Replacing side chains on a nanobody against a Streptomyces OmpR/PhoB-type domain

Target sequence: MLVARLRALARRAAAVAPPVLAGSDLSLDVAGRVCRRAGARVELTPREFAVLELLARRAGQAVSKTDLLYHAWPDEAVDPNLVEAHVSALRKKVDAAFHRKSLQTVRGIGYRLVDDRERD

Starting nanobody sequence: QVQLVESGGGLVQPGGSLRLSCAASGSISSLDIVGWYRQAPGEQRESVASMPSPRIPDYADSVKGRFTISRDNAKNTVALQMNSLKPEDTAVYYCHAVIKQGDRYVNYWGQGTQVTVSS

Computed backbone of the complex, before any changes:
């Protein structure tokens, strides 16, 4: 029963645009697995996309490394450094390449995605 | 000013091996993120293998255990060793790199090299 509830919640969450990123130039098409920043397609690996998806779904909230790890690497034995490596790659691909700083480290907790457009 | 050039593609029988190489040239401080993507006719381009950090490879599930990505930072080269090749691996393979240039990170793509796996 719990698995069916989790799957229903995930389906509903994937259909809802993240409220903190409304009007942001970072967008994710979850069904198509397409990421765009400032209108340009950004090529992400499946793991990078999964990490960014959870951060975007919970935009404005700190998401723990553990939650990111279990979301992007389900059913796998895990090295904690995987999350850090993939967040670093995401920062380079979706932030630094566009002079943006939307992916934040929340010390002692994890990571947070915000809309940083007003600083551009 | 940066150019990525792939080599090592070709025709091979099922079960065979190929090694792709990608050389980066031009005004380069260093390679950062490196990867290989592929595109079959009528398909979207897909990630095959990447190194989101210098020591951590990440592979598509369809190639795990068969393909190995490696890099040589001194030579600014990236390689993809492809073993146990299957007909479904037939595609154009593209080298991808994110390269630091000054205070920016810039994405570069090669022009692609054809890999054909057919008996």
């Amino acid at each position: 029963m719990l698995v069916a509830r989790l799957r229903a919640l995930a389906r509903r969450a994937a259909a809802v645009a993240p409220p903190v990123l409304a009007g942001s130039d970072l967008s994710l098409d979850v069904a198509g697995r397409v990421c765009r920043r400032a209108g340009a397609r950004v090529e992400l690996t499946p793991r990078e996309f999964a990490v960014l998806e959870l951060l975007a779904r919970r935009a404005g909230q700190a998401v723990s490394k553990t939650d990111l790890l279990y979301h992007a690497w389900p059913d796998e034995a895990v090295d904690p450094n995987l999350v850090e490596a993939h967040v670093s790659a995401l920062r380079k691909k979706v932030d630094a390449a566009f002079h943006r700083k939307s992916l934040q480290t929340v010390r002692g907790i994890g990571y947070r995605l915000v809309d940083d457009r007003e600083r551009d | 000013q940066v150019q990525l050039v792939e080599s090592g593609g070709g025709l091979v029988q099922p079960g065979g091996s190929l090694r792709l190489s990608c050389a980066a040239s031009g005004s380069i401080s260093s390679l950062d993120i490196v990867g290989w993507y592929r595109q079959a006719p009528g398909e979207q381009r897909e990630s095959v293998a990447s190194m989101p950090s210098p020591r951590i490879p990440d592979y598509a599930d369809s190639v795990k255990g068969r393909f190995t990505i490696s890099r040589d930072n001194a030579k600014n080269t990236v390689a993809l060793q492809m073993n146990s090749l299957k007909p479904e691996d037939t595609a154009v393979y593209y080298c991808h790199a994110v390269i630091k240039q000054g205070d920016r990170y810039v994405n570069y793509w090669g022009q692609g090299t054809q890999v054909t796996v057919s008996s």

The target is an OmpR/PhoB-type domain-containing protein from Streptomyces. The site includes helical residues between Asn81 and Ala97, nearby His99, and the stretch from Arg41 to Glu48. Numbering is sequential along each chain, without an antibody scheme. All structures and binding changes here are model predictions, not laboratory measurements.

Initially, the nanobody's Ile33 rests on target Ala89, Lys92 and Lys93, its Asp58 hydrogen bonds to target His86, and its framework meets target Glu43 and Thr45. Each step alters the reference, the best nanobody so far, and is compared with it.

Step 1, Ile56→Gln in CDR2, is predicted to weaken binding. The isoleucine grazes target Asn81, Leu82 and Ala85, whereas the variant has no reliable docked position. A polar amide may suit this partly nonpolar patch poorly. The reference is unchanged.

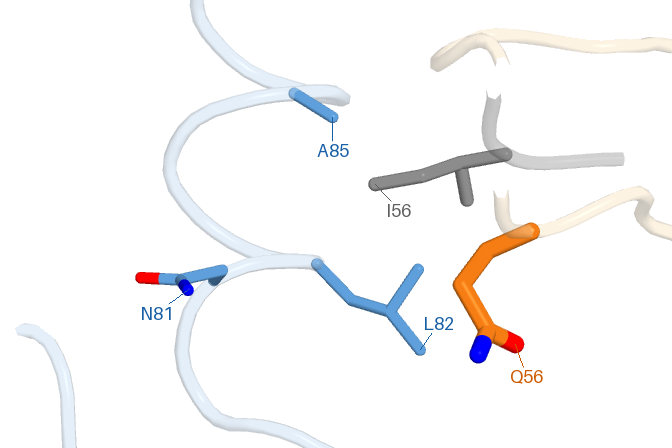
Ile56→Gln beside Asn81, Leu82 and Ala85, with the old side chain gray, the new one orange and target residues blue. These views use one predicted model apiece and draw its polar contacts as dashes; the text follows the consensus of the predictions, so the two can differ.

Step 2 combines Ile56→Asn with Tyr105→Ser and Asn107→Asp in CDR3, and predicted affinity decreases. The model cannot place this variant with confidence. Serine lacks the ring that lies against target Lys92 and Ala96, but the added polarity at 56 or the charge near target Ala97 could also matter. None is kept.

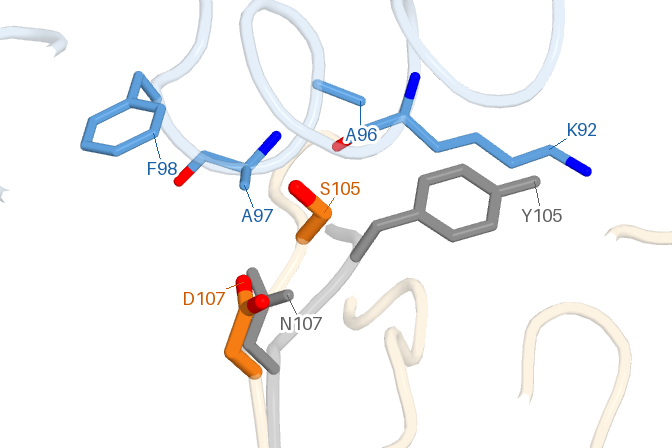
Tyr105→Ser and Asn107→Asp overlaid on the earlier pose, near target Lys92, Ala96 and Ala97.

Step 3, Arg104→Glu in CDR3, leaves predicted binding about the same. Glutamate still leans on target His99 but loses arginine's hydrogen bond to it, and the nanobody's Ile33 slips off target Lys93. Neither that bond nor the positive charge seems essential. The reference retains arginine.

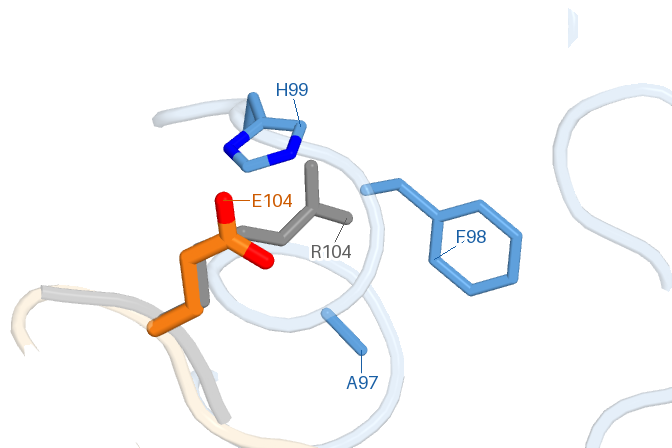
Arg104→Glu with target Ala97, Phe98 and His99.

In step 4, Ile99→Val, Lys100→Arg and Gln101→Arg together make the nanobody less likely to bind, by the model. None of the original CDR3 residues touches the target consistently, and the variant's placement is uncertain, so contacts offer no explanation. All three are discarded.

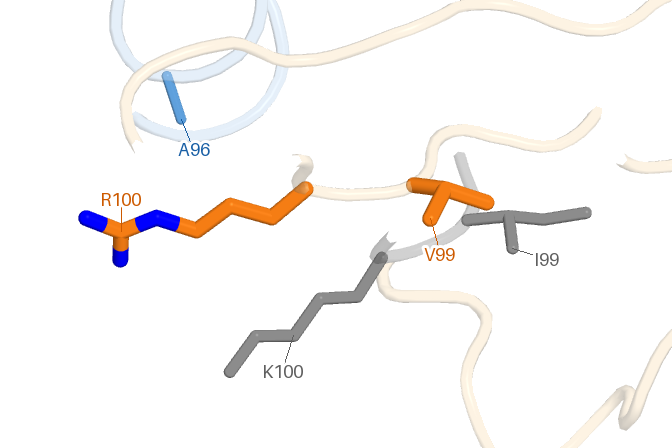
Lys100→Arg and Ile99→Val superimposed on the earlier pose, with target Ala96.

Step 5, Leu31→Asn in CDR1, is computed to be favorable. Leucine has no stable contact, whereas the backbone of Asn31 hydrogen bonds to target Lys92. The nanobody's Val98 gains packing against target Lys93, while its Asp32 loses both packing and a salt bridge with target Lys92. Since the new bond uses the backbone, asparagine may act by reshaping the loop. This becomes the reference.

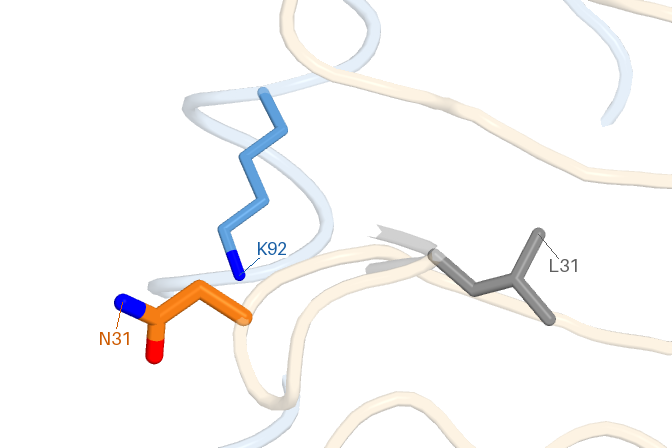
Leu31→Asn near target Lys92, with the old nanobody laid onto the new pose.

With Pro52→Leu, Arg55→Asn and Asn107→His in step 6, the modelled interaction gets stronger. In CDR2, Leu52 settles against target His86 and Ala89, which proline only brushes, while position 55 has no steady contact either way. His107, unlike its predecessor in this reference, lies against target Lys93 and hydrogen bonds to its backbone. The nanobody's Asp58 and Val98 add packing on target Thr45 and Lys92, respectively. Closer fit plausibly helps, though no single replacement can be credited. All three are carried forward.

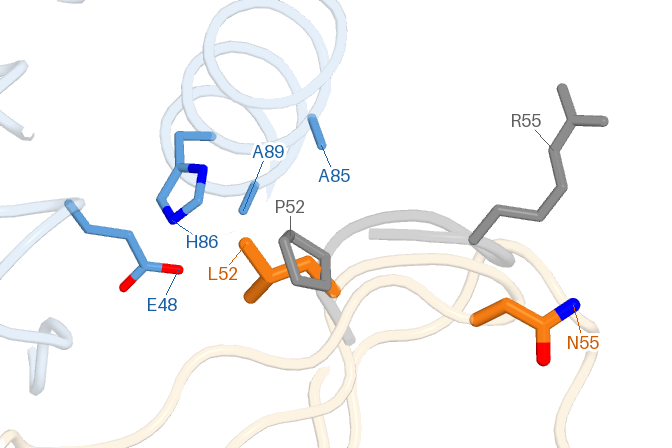
Pro52→Leu and Arg55→Asn with target Glu48, Ala85, His86 and Ala89.

Step 7, Ser50→Gly in CDR2, is predicted to weaken binding greatly. Serine only skims target Thr45, yet no dependable complex emerges without it. Glycine's flexibility may loosen the structure supporting the loop. Serine stays.

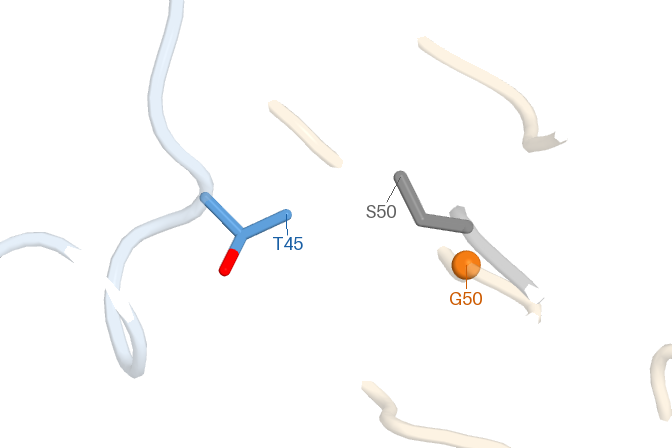
Ser50→Gly beside target Thr45.

Predicted affinity decreases sharply in step 8, Ser53→Thr. This CDR2 serine has no lasting target contact, and the variant cannot be docked reliably. Threonine's branched side chain might strain the loop, but contacts do not reveal the cause. It is rejected.

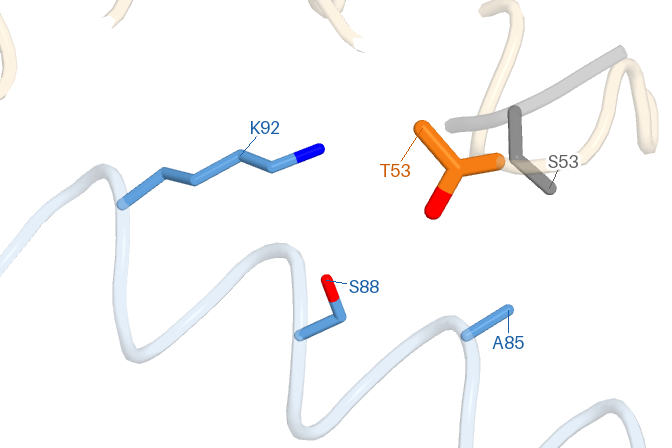
Ser53→Thr overlaid on the earlier pose, near target Ala85, Ser88 and Lys92.

Step 9 tests Ile99→Val alone and is computed to be strongly unfavorable. The isoleucine makes no regular contact with the target, so the variant's uncertain placement has no evident cause at the interface. The reference stands.

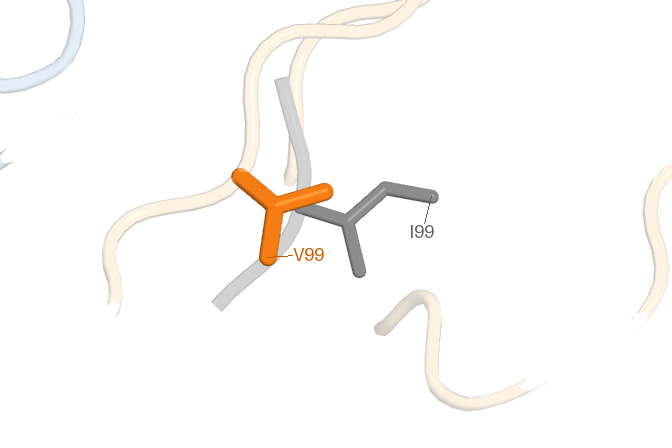
Ile99→Val superimposed on the earlier pose, with no target residue close enough to draw.

After Pro57→Leu in step 10, the nanobody is more likely to bind, by the model. Neither CDR2 residue engages the target, but neighboring Ile56 now packs against target Leu82. Removing proline's backbone constraint may let these hydrophobic side chains meet. Leu57 joins the reference.

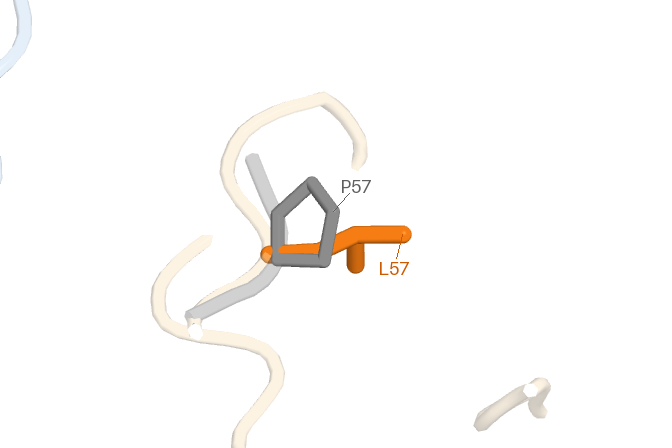
Pro57→Leu, with no target residue within drawing range.

Step 11, Ile33→Arg in CDR1, makes the modelled interaction much weaker. Isoleucine fits against target Ala89, Lys92 and Lys93, while arginine yields no credible pose. Lysines have hydrocarbon stems as well as charged tips, so a compact nonpolar partner probably suits them better than a long cation. Ile33 remains.

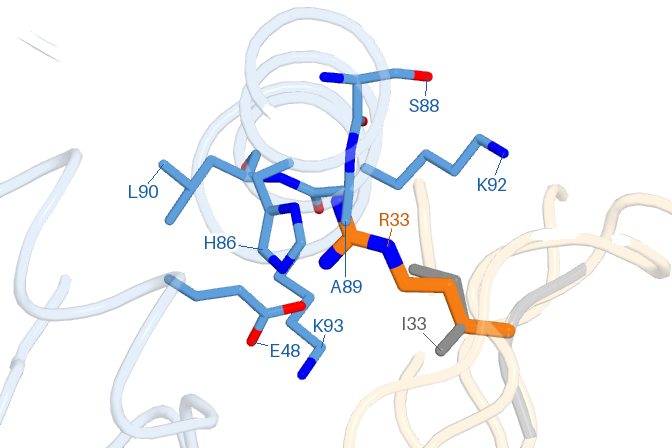
Ile33→Arg overlaid on the earlier pose, among target residues including Ala89, Lys92 and Lys93.

For Leu52→Arg, Ile56→Leu and Tyr105→His in step 12, predicted affinity decreases steeply. The original residues cover target His86 and Ala89, Leu82 and Ala85, and Lys92 and Ala96, respectively. The variant has no trustworthy pose, and any of these patches could be responsible. The set is dropped.

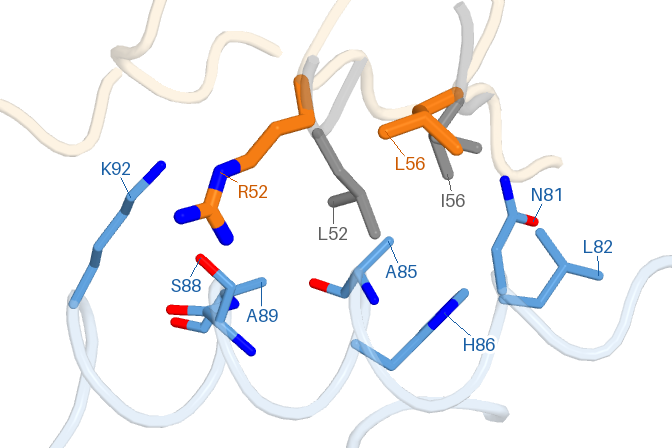
Leu52→Arg and Ile56→Leu laid onto the earlier pose, near target Leu82, Ala85, His86 and Ala89.

Step 13, Gln101→Arg, is computed to be unfavorable. Neither side chain holds a target contact, but the nanobody's framework Asp61 loses a salt bridge that it forms with target Arg47 in the reference. The effect appears indirect, and glutamine is retained.

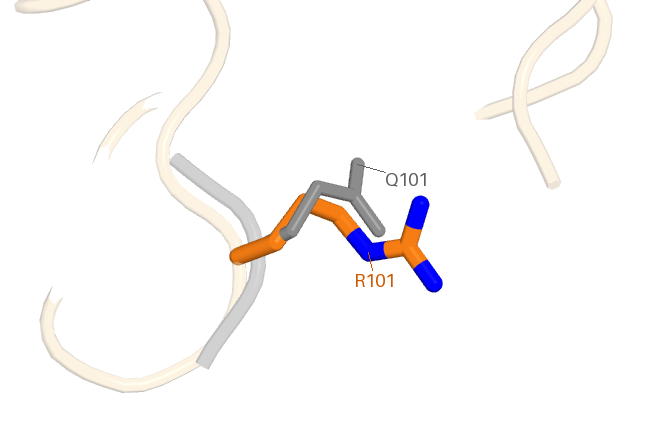
Gln101→Arg, with no target residue near enough to show.

In step 14, Asn31→Arg, Ile33→Glu and Tyr105→His leave the nanobody far less likely to bind, by the model. All three original residues touch target Lys92, and the variant finds no settled position. Glutamate could in principle pair with a lysine, but it does not rescue this combination, which is set aside.

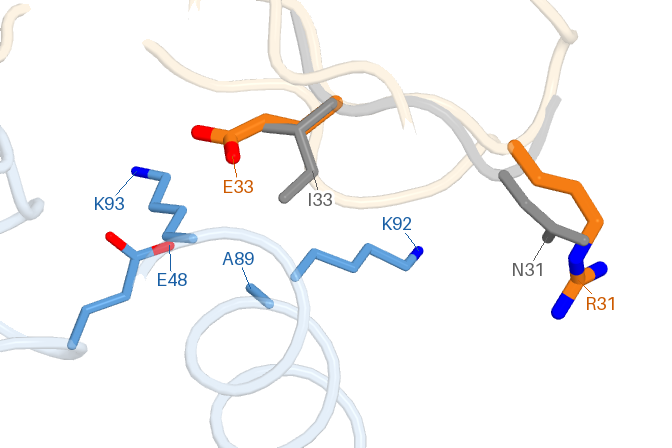
Ile33→Glu and Asn31→Arg overlaid on the earlier pose, with target Glu48, Ala89, Lys92 and Lys93.

Step 15 pairs Ile99→Val with Arg104→Gly and is predicted to strengthen binding. Valine, like isoleucine, makes no steady contact. Glycine exchanges arginine's packing on target His99 for a light touch on Ala96 and His99, and the nanobody's Tyr105 now also reaches target Ala97. A more pliable loop may seat the ring better. Valine alone fares badly in step 9, so its effect apparently depends on context, while glycine is not tested separately. Both enter the reference.

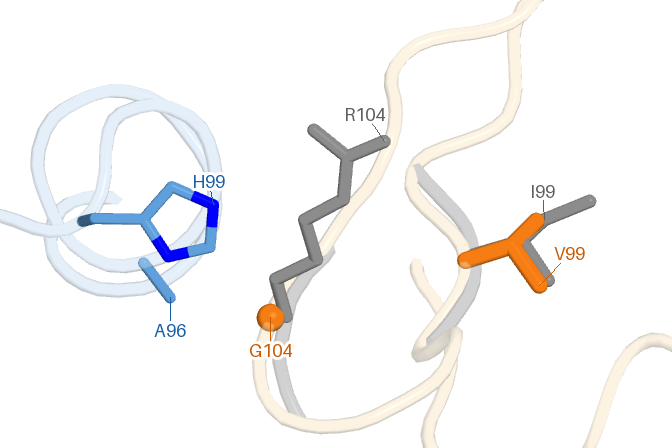
Arg104→Gly and Ile99→Val with target Ala96 and His99.

The modelled interaction gets much weaker with Tyr105→Phe in step 16. Tyrosine spans target Lys92, Ala96 and Ala97, but phenylalanine gives no convincing complex. The hydroxyl therefore seems important, although no hydrogen bond to the target accounts for it. Tyrosine is kept.

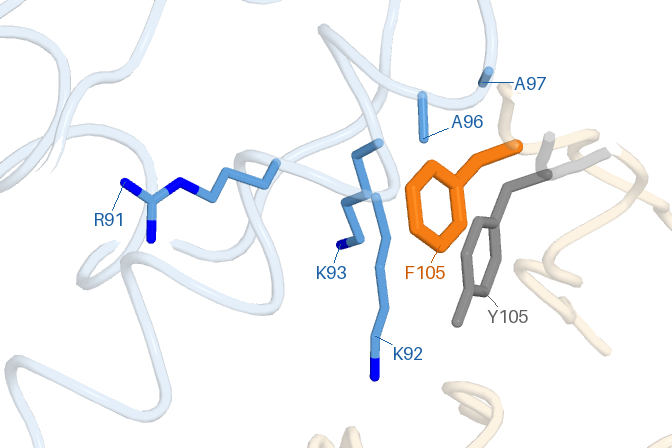
Tyr105→Phe superimposed on the earlier pose, near target Lys92, Ala96 and Ala97.

Step 17, Leu52→Gln, brings a large decrease in predicted affinity. Leucine lies on target His86 and Ala89, and the glutamine variant cannot be positioned confidently. A hydrophobic side chain probably covers this surface better than an amide, consistent with the arginine-containing variant of step 12. Leucine stays.

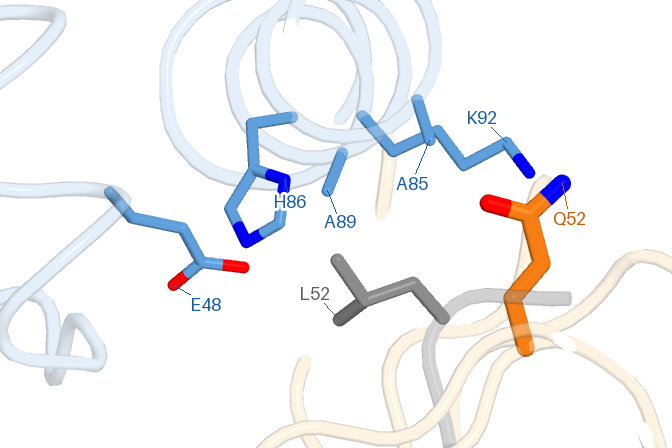
Leu52→Gln laid onto the earlier pose, with target residues including His86 and Ala89.

Step 18, Ile56→Leu with His107→Val, is computed to be highly unfavorable. Leu56 preserves the packing on target Leu82 and Ala85, but Val107 loses histidine's packing and backbone hydrogen bond at target Lys93. The nanobody's Ile33 and Val98 also lose contact with target Lys93 and Lys92, respectively. This points toward position 107, without isolating it. Neither replacement is adopted.

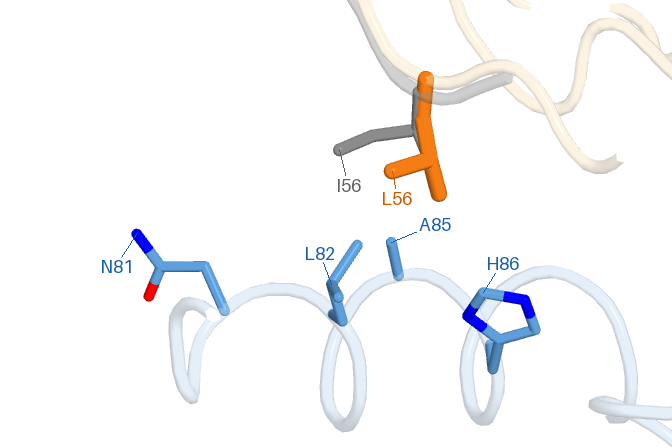
Ile56→Leu beside target Asn81, Leu82, Ala85 and His86.

The best design is the reference from step 15, carrying Leu31→Asn, Pro52→Leu, Arg55→Asn, Pro57→Leu, Ile99→Val, Arg104→Gly and Asn107→His. Its interface is modelled with confidence, and its predicted binding is much stronger than at the start.

Final nanobody sequence: QVQLVESGGGLVQPGGSLRLSCAASGSISSNDIVGWYRQAPGEQRESVASMLSPNILDYADSVKGRFTISRDNAKNTVALQMNSLKPEDTAVYYCHAVVKQGDGYVHYWGQGTQVTVSS

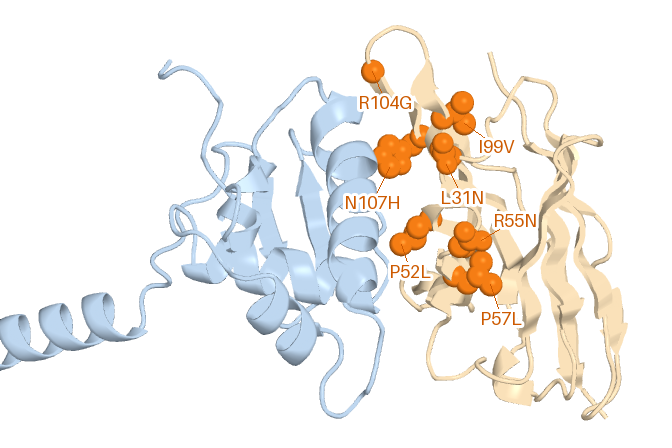
The final complex, with the target pale blue, the nanobody pale orange and the changed side chains as orange spheres.

The predictions favor nonpolar coverage of the target's helical face, with nanobody Ile56 on Leu82 and Ala85, Leu52 on His86 and Ala89, and Ile33 and Val98 against Lys92 and Lys93. They favor tyrosine at 105 over target Ala96 and Ala97, and a design with hydrogen bonds from the Asn31 backbone to target Lys92 and from His107 to the target Lys93 backbone. Alongside, nanobody Asp58 bonds to target Thr45 and His86, Asp61 pairs with target Arg47, and Tyr37, Arg45 and Trp109 rest on target Glu43, although no step replaces these.

The predictions argue against polar or charged replacements at nanobody positions 33, 52 and 56, and against even phenylalanine at 105. Away from the main contacts, they favor keeping Ser50, Ser53 and Gln101, placing leucine rather than proline at 57, and introducing Val99 together with Gly104 rather than alone.